# Designing a minibinder against dynactin subunit 5

The target is dynactin subunit 5 from the Pezizomycotina fungi, part of the complex that assists the motor protein dynein. The site considered here is a surface of strands and loops, with both charged and nonpolar side chains.

Target sequence: MPPKAPKSEYIETDTGNKVSRRSIILGTPHIILGGRTAIQTEACLRGDLHRLSSPSTSTSTSAPGGTSVIAPSALIRPPSRLHRGTYTYVAQKIGDHVLVGERAVVEAASIGNHVVIGAGAVLGKFCIIKDGVKVLDGAVLPAGMVVPSGSVVGGRPARIVGEVGEGWGMLPGSEGADLRERIRAIA

The binder is a 64-residue miniprotein with three helices, and at the outset the model cannot place it reliably on the target.

Starting sequence: GIEDLSDEEQERALRKDLKEAGMSDEMINNSVRNFKDFKEELPHMQEMGQDLTIQDAYDAMKEQ

Predicted complex (target, then binder):
Amino acid sequence: MPPKAPKSEYIETDTGNKVSRRSIILGTPHIILGGRTAIQTEACLRGDLHRLSSPSTSTSTSAPGGTSVIAPSALIRPPSRLHRGTYTYVAQKIGDHVLVGERAVVEAASIGNHVVIGAGAVLGKFCIIKDGVKVLDGAVLPAGMVVPSGSVVGGRPARIVGEVGEGWGMLPGSEGADLRERIRAIA
Amino acid sequence: GIEDLSDEEQERALRKDLKEAGMSDEMINNSVRNFKDFKEELPHMQEMGQDLTIQDAYDAMKEQ
């Protein structure tokens, strides 16, 4: 039998997360993964950007939900605000079954469940993405945009351009429904 | 802050600020609609524990 292989590309956690050894995860205590979630190569999670001014605040900075994929080189960064000359950050909430595409930049305040964010998309500060949304590749959402459930958004600047069908992201064969299988196949 | 203003006053202030920043009328209208939509969602997000304010929404519109 061959000798033991070098360390694997991914670190597996007790809750089934797969985290690339080449991912860039800053402020780890402020990042809570929901389980069965993949963080791929060079994806960057800025958990170090959090509110420091409230000693009673214990909320996480960014918490991708369960069965989610943060694709290579995606950037997850909490939205910032300037308050009386000082920058502060607002914690992000990201739901279950979310695909963040390669090189996407996410500065949204909230992302719901069963959301697919296309490659290279930019979610501007404080966007609110509701459940079952498809963000097309390369879309640039302006700050504060609220995307209703079931919408398809695209363009620069992004606009609502359509709707997904019923069961999208959940029915077998629909886009985003295969994240569990995709995560299982990551080696 | 702007939370002391009525809804109508907030919208007028935002339109004025965006126009002074050089935005087209179409972009201003879209930004104001986004601001209104954000305000409608804000109570739900606060109930879910997010520390968001109306000032956060207003400032976000001006950073584009």

Everything said here about structures and binding comes from computed predictions, not measurements. Each design is made from, and compared with, the parent sequence, meaning the best one so far.

## Arginine 12 to lysine, glutamate 63 to serine

With these two changes, predicted binding is essentially unchanged, and neither is kept. The first preserves a positive charge in the binder's helix 1, while the second removes a negative one from helix 3. The binder has no settled position before or after, so there are no dependable contacts to compare.

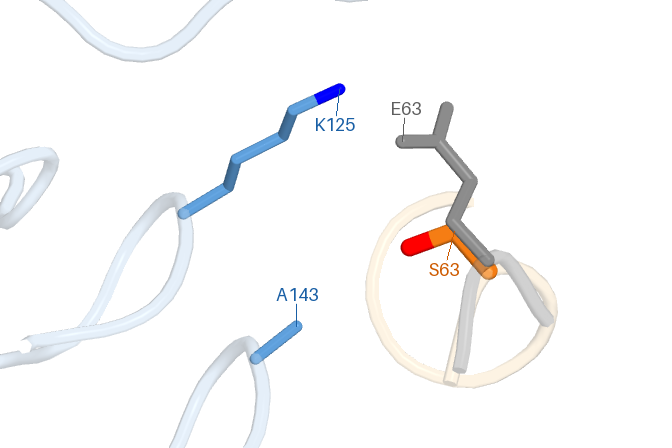
Glutamate 63 to serine with target Lys125 and Ala143, showing the old side chain in gray, the new in orange and the target's residues in blue. Dashes in these pictures mark polar contacts in a single prediction; the text goes by what most predictions agree on, which may be fewer bonds.

## Methionine 45 to leucine, methionine 48 to glutamate

Replacing these two helix 2 methionines improves predicted binding, and the design becomes the parent sequence. The binder now has a defined position, with its Leu45 against target Ile128 and its Glu48 in a salt bridge with target Lys93. A compact hydrophobic group and a complementary charge plausibly locate the helix better than two flexible methionines, though their contributions cannot be separated.

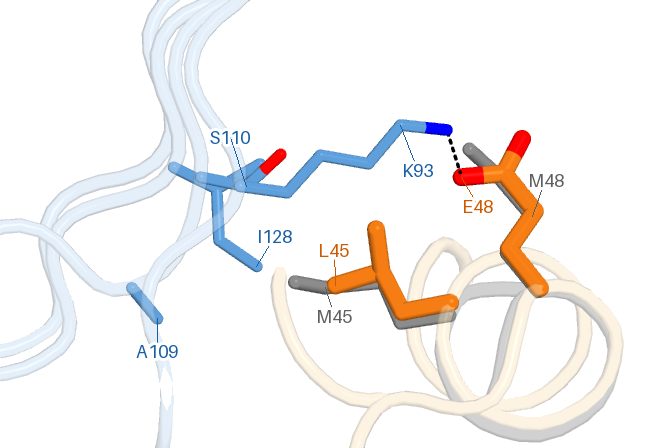
Methionine 45 to leucine and methionine 48 to glutamate, with target Lys93, Ala109, Ser110 and Ile128.

## Phenylalanine 38 to glutamine, leucine 45 to phenylalanine

This design scores far below the parent sequence and is dropped. In the parent, binder Phe38 lies against target Phe126, Ile128 and Gly144, and binder Leu45 shares Ile128. The variant has no reliable placement. Polar glutamine may cover this nonpolar patch poorly, a ring at 45 may crowd it, or both.

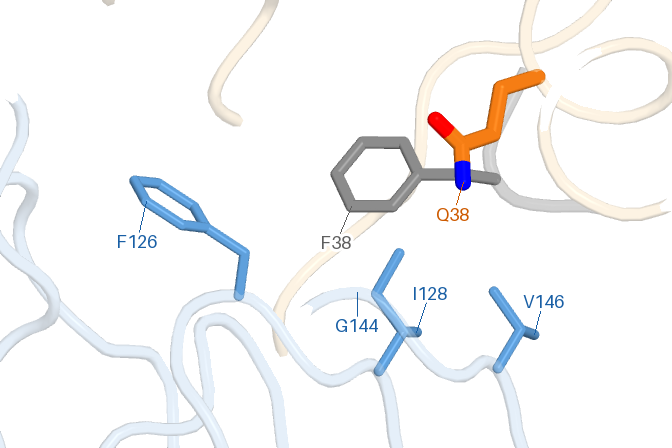
Phenylalanine 38 to glutamine, overlaid on the parent's pose, with target Phe126, Ile128, Gly144 and Val146.

## Asparagine 34 to glutamate, glutamate 41 to lysine

The pair is predicted to be very harmful, so the parent sequence stands. Binder Asn34 only grazes target Gly144 and Met145, whereas binder Glu41 rests against target Val146 and forms a salt bridge with Lys130. Lysine at 41 would turn that attraction into repulsion, a likely reason the model can no longer place the binder, although the new acid at 34 may contribute.

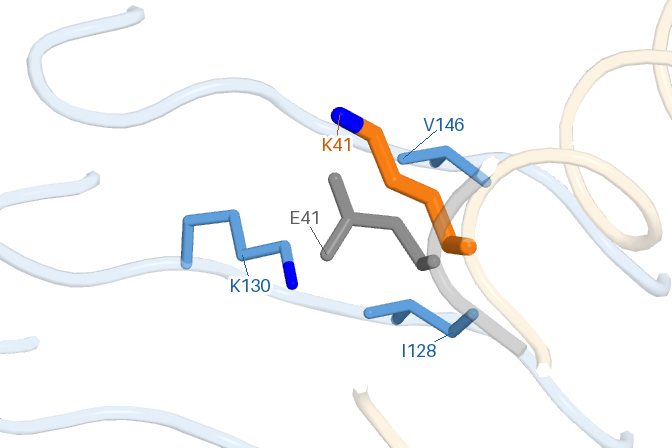
Glutamate 41 to lysine, with target Ile128, Lys130 and Val146.

## Aspartate 37 to glycine, glutamate 41 to isoleucine

By the model, this design is much less likely to bind, and it is set aside. Both original side chains touch target Val146, and no convincing complex emerges without them. Isoleucine could suit a valine neighbor but cannot pair with the charge of target Lys130. Glycine removes a side chain altogether and may also loosen helix 2.

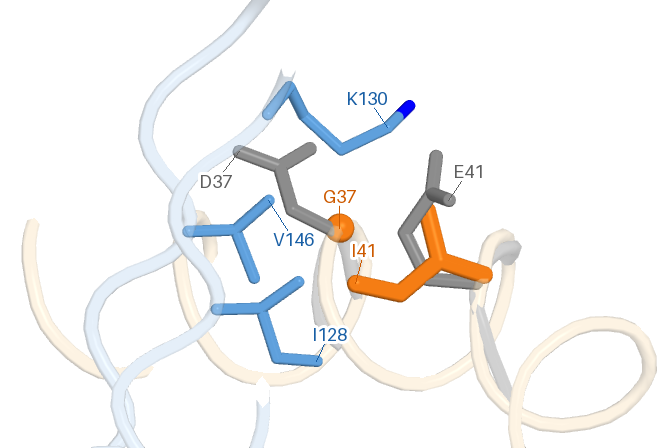
Aspartate 37 to glycine and glutamate 41 to isoleucine, overlaid on the parent's pose, with target Ile128, Lys130 and Val146.

## Leucine 45 to phenylalanine, glutamate 63 to serine

Predicted binding is sharply reduced, and neither change is kept. The parent sets binder Leu45 against target Ile128 and pairs binder Glu63 with target Lys125, while the variant's position is uncertain. A second setback involving phenylalanine at 45 suggests limited room there. Serine at 63 remains a suspect too, since its earlier neutral showing came in a binder with no defined interface to lose.

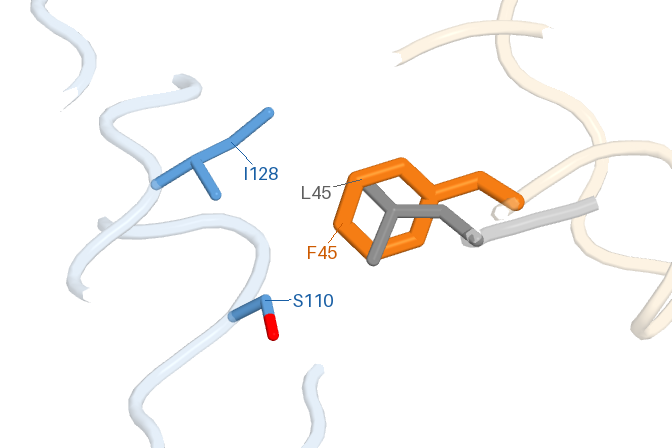
Leucine 45 to phenylalanine, with target Ser110 and Ile128.

## Glutamate 3 to aspartate, histidine 44 to lysine

This design scores above the parent sequence, and both changes carry forward. Binder residue 3, in a loop, makes no lasting target contact in either form. Binder His44 makes none either, and the lysine replacing it sits near target Lys130, where like charges should repel. The contacts do not explain the gain.

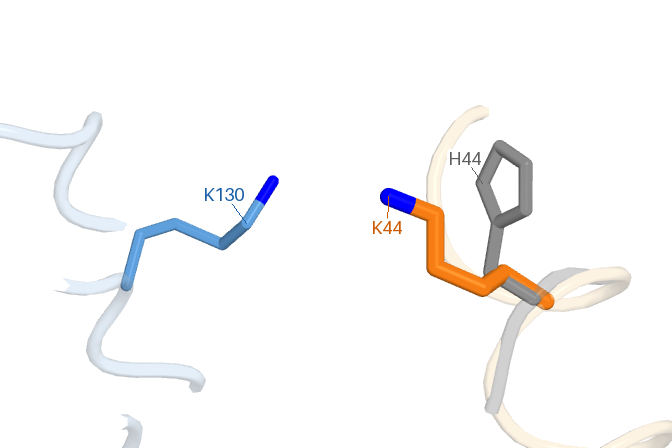
Histidine 44 to lysine, with target Lys130.

## Aspartate 56 to arginine, glutamine 64 to histidine

Together these changes greatly reduce predicted binding and are discarded. Binder Asp56, in helix 3, forms a salt bridge with target Arg81 and lies against Phe126, while the binder's terminal Gln64 just brushes target Pro142 and Ala143. The variant finds no clear position. Setting arginine against arginine seems the likelier cause, though it is not tested alone.

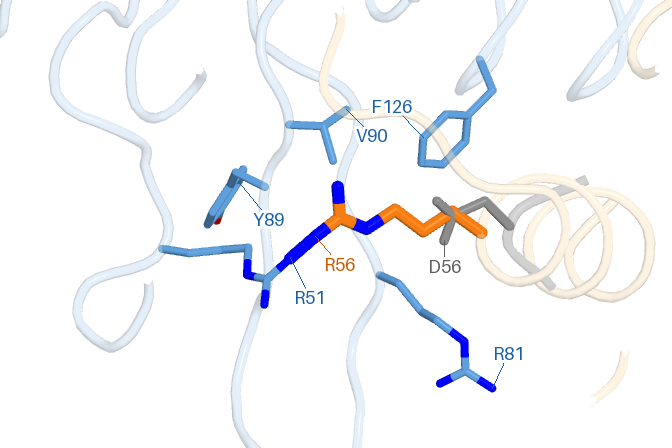
Aspartate 56 to arginine, with target Arg51, Arg81, Tyr89, Val90 and Phe126.

## Glutamate 41 to serine, methionine 61 to tyrosine

The model finds this design far less likely to bind, and the parent sequence stays. Serine is short and neutral, so it cannot reproduce the salt bridge from binder Glu41 to target Lys130. Binder Met61 lies against target Gly144, where a rigid ring may fit poorly. Either could explain why the complex is no longer well defined.

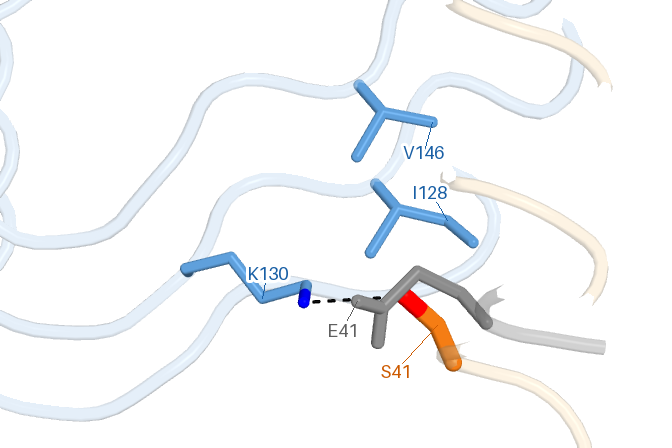
Glutamate 41 to serine, with target Ile128, Lys130 and Val146.

## Glutamine 50 to tyrosine

This loop change is predicted to be harmless, but brings no clear gain and is not kept. Like glutamine, tyrosine leans on target Lys93 and hydrogen bonds to the backbone of Ala109, and it adds packing against that alanine. Elsewhere, binder Glu41 gains contact with target Ile128 and Val146, while binder Leu52 and Asp56 lose their packing on target Ala109 and Phe126, respectively. The gains and losses appear to cancel.

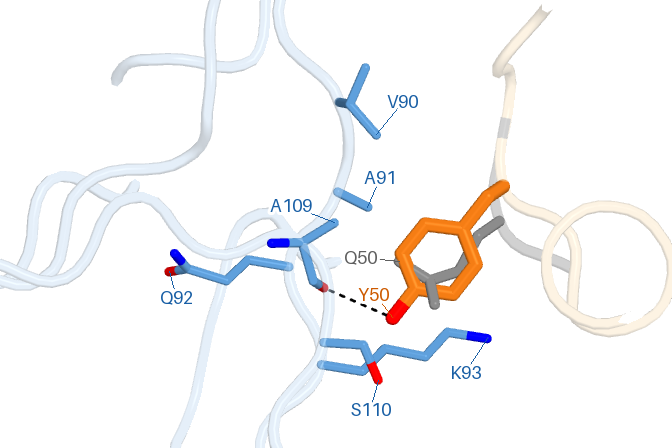
Glutamine 50 to tyrosine, with target Val90, Ala91, Gln92, Lys93, Ala109 and Ser110.

## Asparagine 34 to glutamine, aspartate 51 to isoleucine

The result scores far below the parent sequence and is dropped. In the parent, binder Asn34 touches target Met145, and the binder's loop residue Asp51 makes a salt bridge with target Arg51 and a backbone hydrogen bond to Arg81. The variant cannot be placed with confidence. The longer amide may fit badly, or isoleucine, which branches close to the backbone, may constrain the loop.

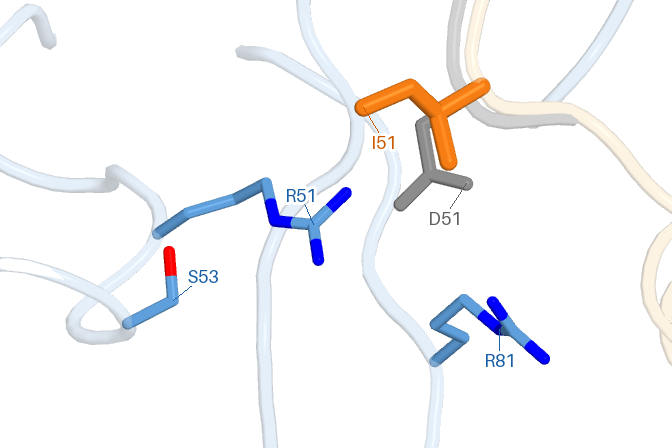
Aspartate 51 to isoleucine, with target Arg51, Ser53 and Arg81.

## Leucine 45 to tyrosine, glutamate 63 to glutamine

These changes are predicted to be strongly harmful and are not adopted. Binder Leu45 fits against target Ser110 and Ile128, where tyrosine, like phenylalanine, may be too bulky. Glutamine at 63 keeps roughly the shape of glutamate but lacks the charge that pairs with target Lys125. No dependable complex remains to show which matters more.

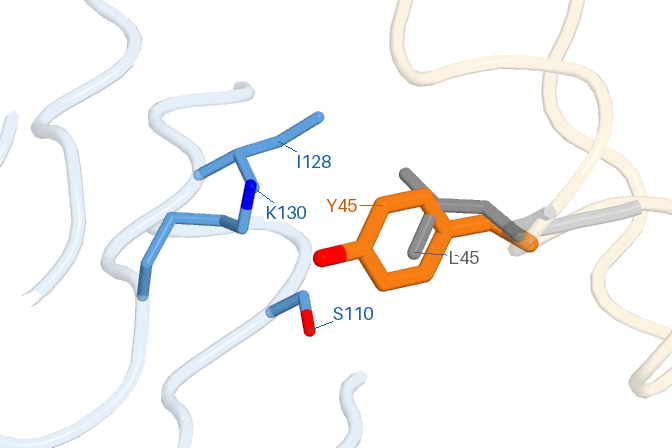
Leucine 45 to tyrosine, with target Ser110, Ile128 and Lys130.

## Glutamine 50 to glutamate, glutamate 63 to tryptophan

Predicted binding is greatly reduced, leaving the parent sequence in place. An acid at 50 might seem suited to target Lys93, but charged glutamate cannot donate a side-chain hydrogen bond, as glutamine may do to the backbone of target Ala109. Tryptophan at 63, meanwhile, gives up the salt bridge to target Lys125. With both changes, the binder's position is unresolved.

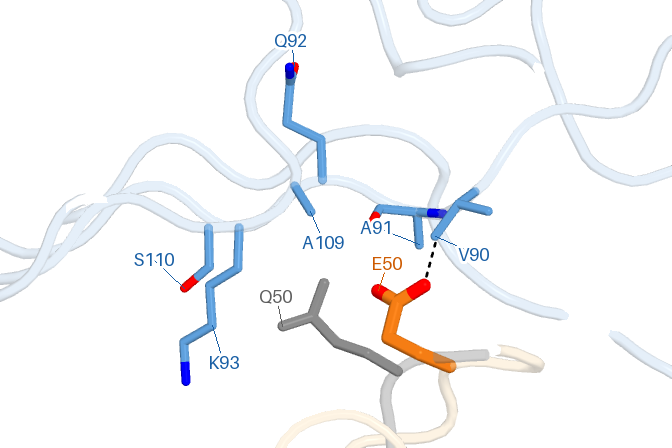
Glutamine 50 to glutamate, with target Val90, Ala91, Gln92, Lys93, Ala109 and Ser110.

## Methionine 61 to arginine

This single change makes the design less likely to bind, by the model, and methionine stays. Arginine retains the packing against target Gly144 and even adds a hydrogen bond to its backbone. That bond may not repay the cost of drawing a charged group partly out of water, at a spot that suits nonpolar methionine.

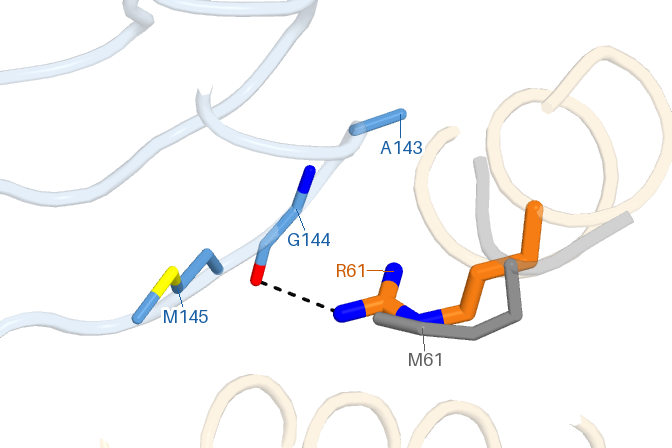
Methionine 61 to arginine, with target Ala143, Gly144 and Met145.

## Glutamine 50 to alanine, alanine 60 to aspartate

This pair scores far below the parent sequence and is discarded. Alanine at 50 lacks the reach toward target Lys93 and the polar group for bonding to Ala109. Binder Ala60 sits against target Phe126 and Ala143, nonpolar surroundings that probably disfavor aspartate. Either change could account for the model's failure to settle on a complex.

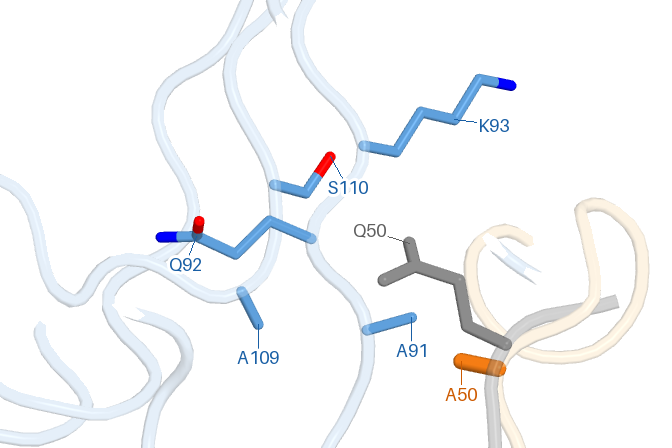
Glutamine 50 to alanine, overlaid on the parent's pose, with target Ala91, Gln92, Lys93, Ala109 and Ser110.

## Aspartate 51 to leucine

Predicted binding is greatly improved, and this design becomes the parent sequence. The salt bridge to target Arg51 and the backbone hydrogen bond to Arg81 give way to glancing contact with Arg51 and Val90. Elsewhere, binder Asp59 gains packing and a salt bridge with target Arg81, and binder Glu41 shifts its packing from target Lys130 to Val146.

The benefit may therefore be indirect, with the loop letting helix 3 settle differently. Isoleucine here was part of a large predicted loss, which could reflect its different branching or the accompanying change at 34.

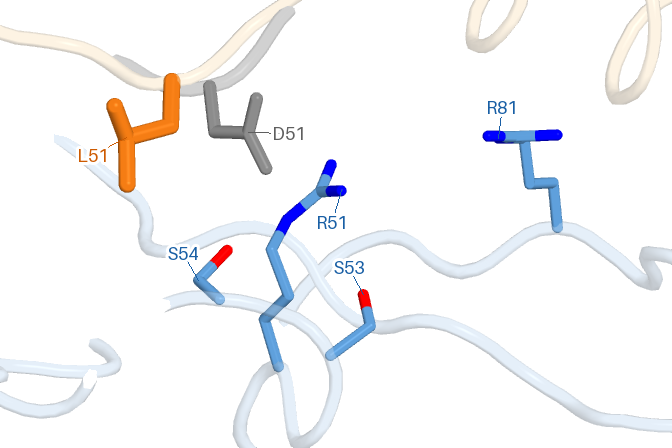
Aspartate 51 to leucine, with target Arg51, Ser53, Ser54 and Arg81.

## Glutamate 48 to tryptophan

On its own, this change is predicted to be very harmful, so glutamate is retained. Binder Glu48 pairs with target Lys93, and with tryptophan there the binder has no trustworthy placement. The salt bridge probably helps anchor helix 2, although the bulk of the new ring may add to the damage.

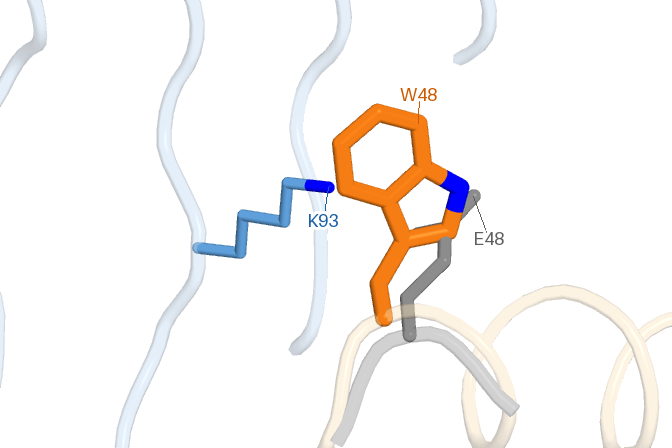
Glutamate 48 to tryptophan, overlaid on the parent's pose, with target Lys93.

## Asparagine 34 to glutamine, glutamine 50 to methionine

The design is much less likely to bind, by the model, and is not kept. Binder residue 34 trades packing on target Met145 for light contact with Pro142, Ala143 and Gly144. Methionine at 50 lies against target Lys93, Ala109 and Ser110 but loses the hydrogen bond.

Binder Phe38 gains contact with target Gly144, but helix 3 seems to loosen. Its Asp59 and Met61 lose packing on target Arg81 and Ala143, respectively, and its Glu63 loses a hydrogen bond to the backbone of target Leu82. Neither change can be blamed alone.

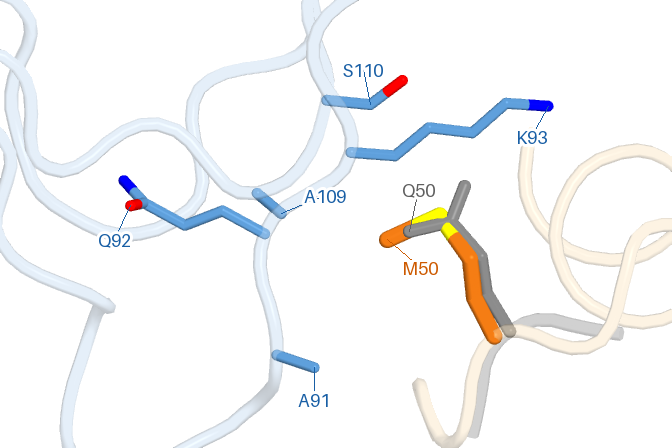
Glutamine 50 to methionine, with target Ala91, Gln92, Lys93, Ala109 and Ser110.

## The final design and what the predictions favor

The best design scores far above the start. It carries glutamate 3 to aspartate, histidine 44 to lysine, methionine 45 to leucine, methionine 48 to glutamate and aspartate 51 to leucine.

Final sequence: GIDDLSDEEQERALRKDLKEAGMSDEMINNSVRNFKDFKEELPKLQEEGQLLTIQDAYDAMKEQ

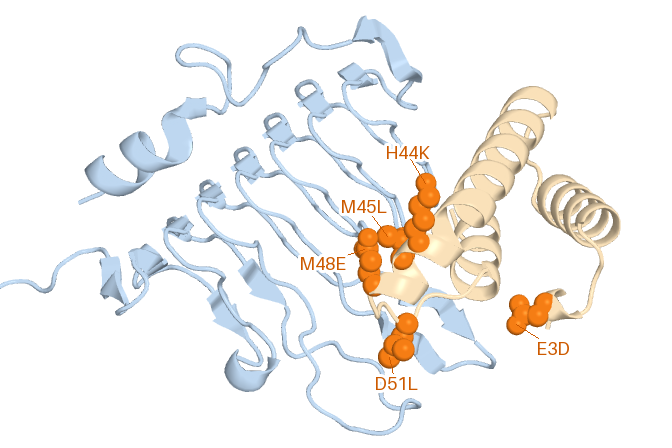
The whole final complex, with the target pale blue, the binder pale orange and the side chains that differ from the start as orange spheres.

The predictions favor a closely fitted nonpolar center. Binder Phe38 covers target Phe126 and Ile128, binder Leu45 meets target Ser110 and Ile128, and binder Leu52 and Ala60 also lie against target Phe126. Nearby, binder Met61 rests on target Ala143 and Gly144, while binder Asn34 and Asp37 meet target Met145 and Val146.

Around that center they favor acids facing the target's positive charges. Binder Glu41, Glu48 and Glu63 pair with target Lys130, Lys93 and Lys125, respectively. Binder Asp56 and Asp59 share target Arg81, with Asp56 also reaching target Arg51. In the binder's loop, position 50 appears to suit a neutral hydrogen bond donor, glutamine or tyrosine. Position 51 does better with leucine than aspartate, so not every salt bridge is worth keeping.

Single changes argue against tryptophan at 48 and arginine at 61. Less certainly, because the evidence comes from paired changes, the predictions disfavor aromatic rings at 45, glutamine at 34 or 38, glycine at 37, aspartate at 60, and giving up the acids at 41, 56 or 63.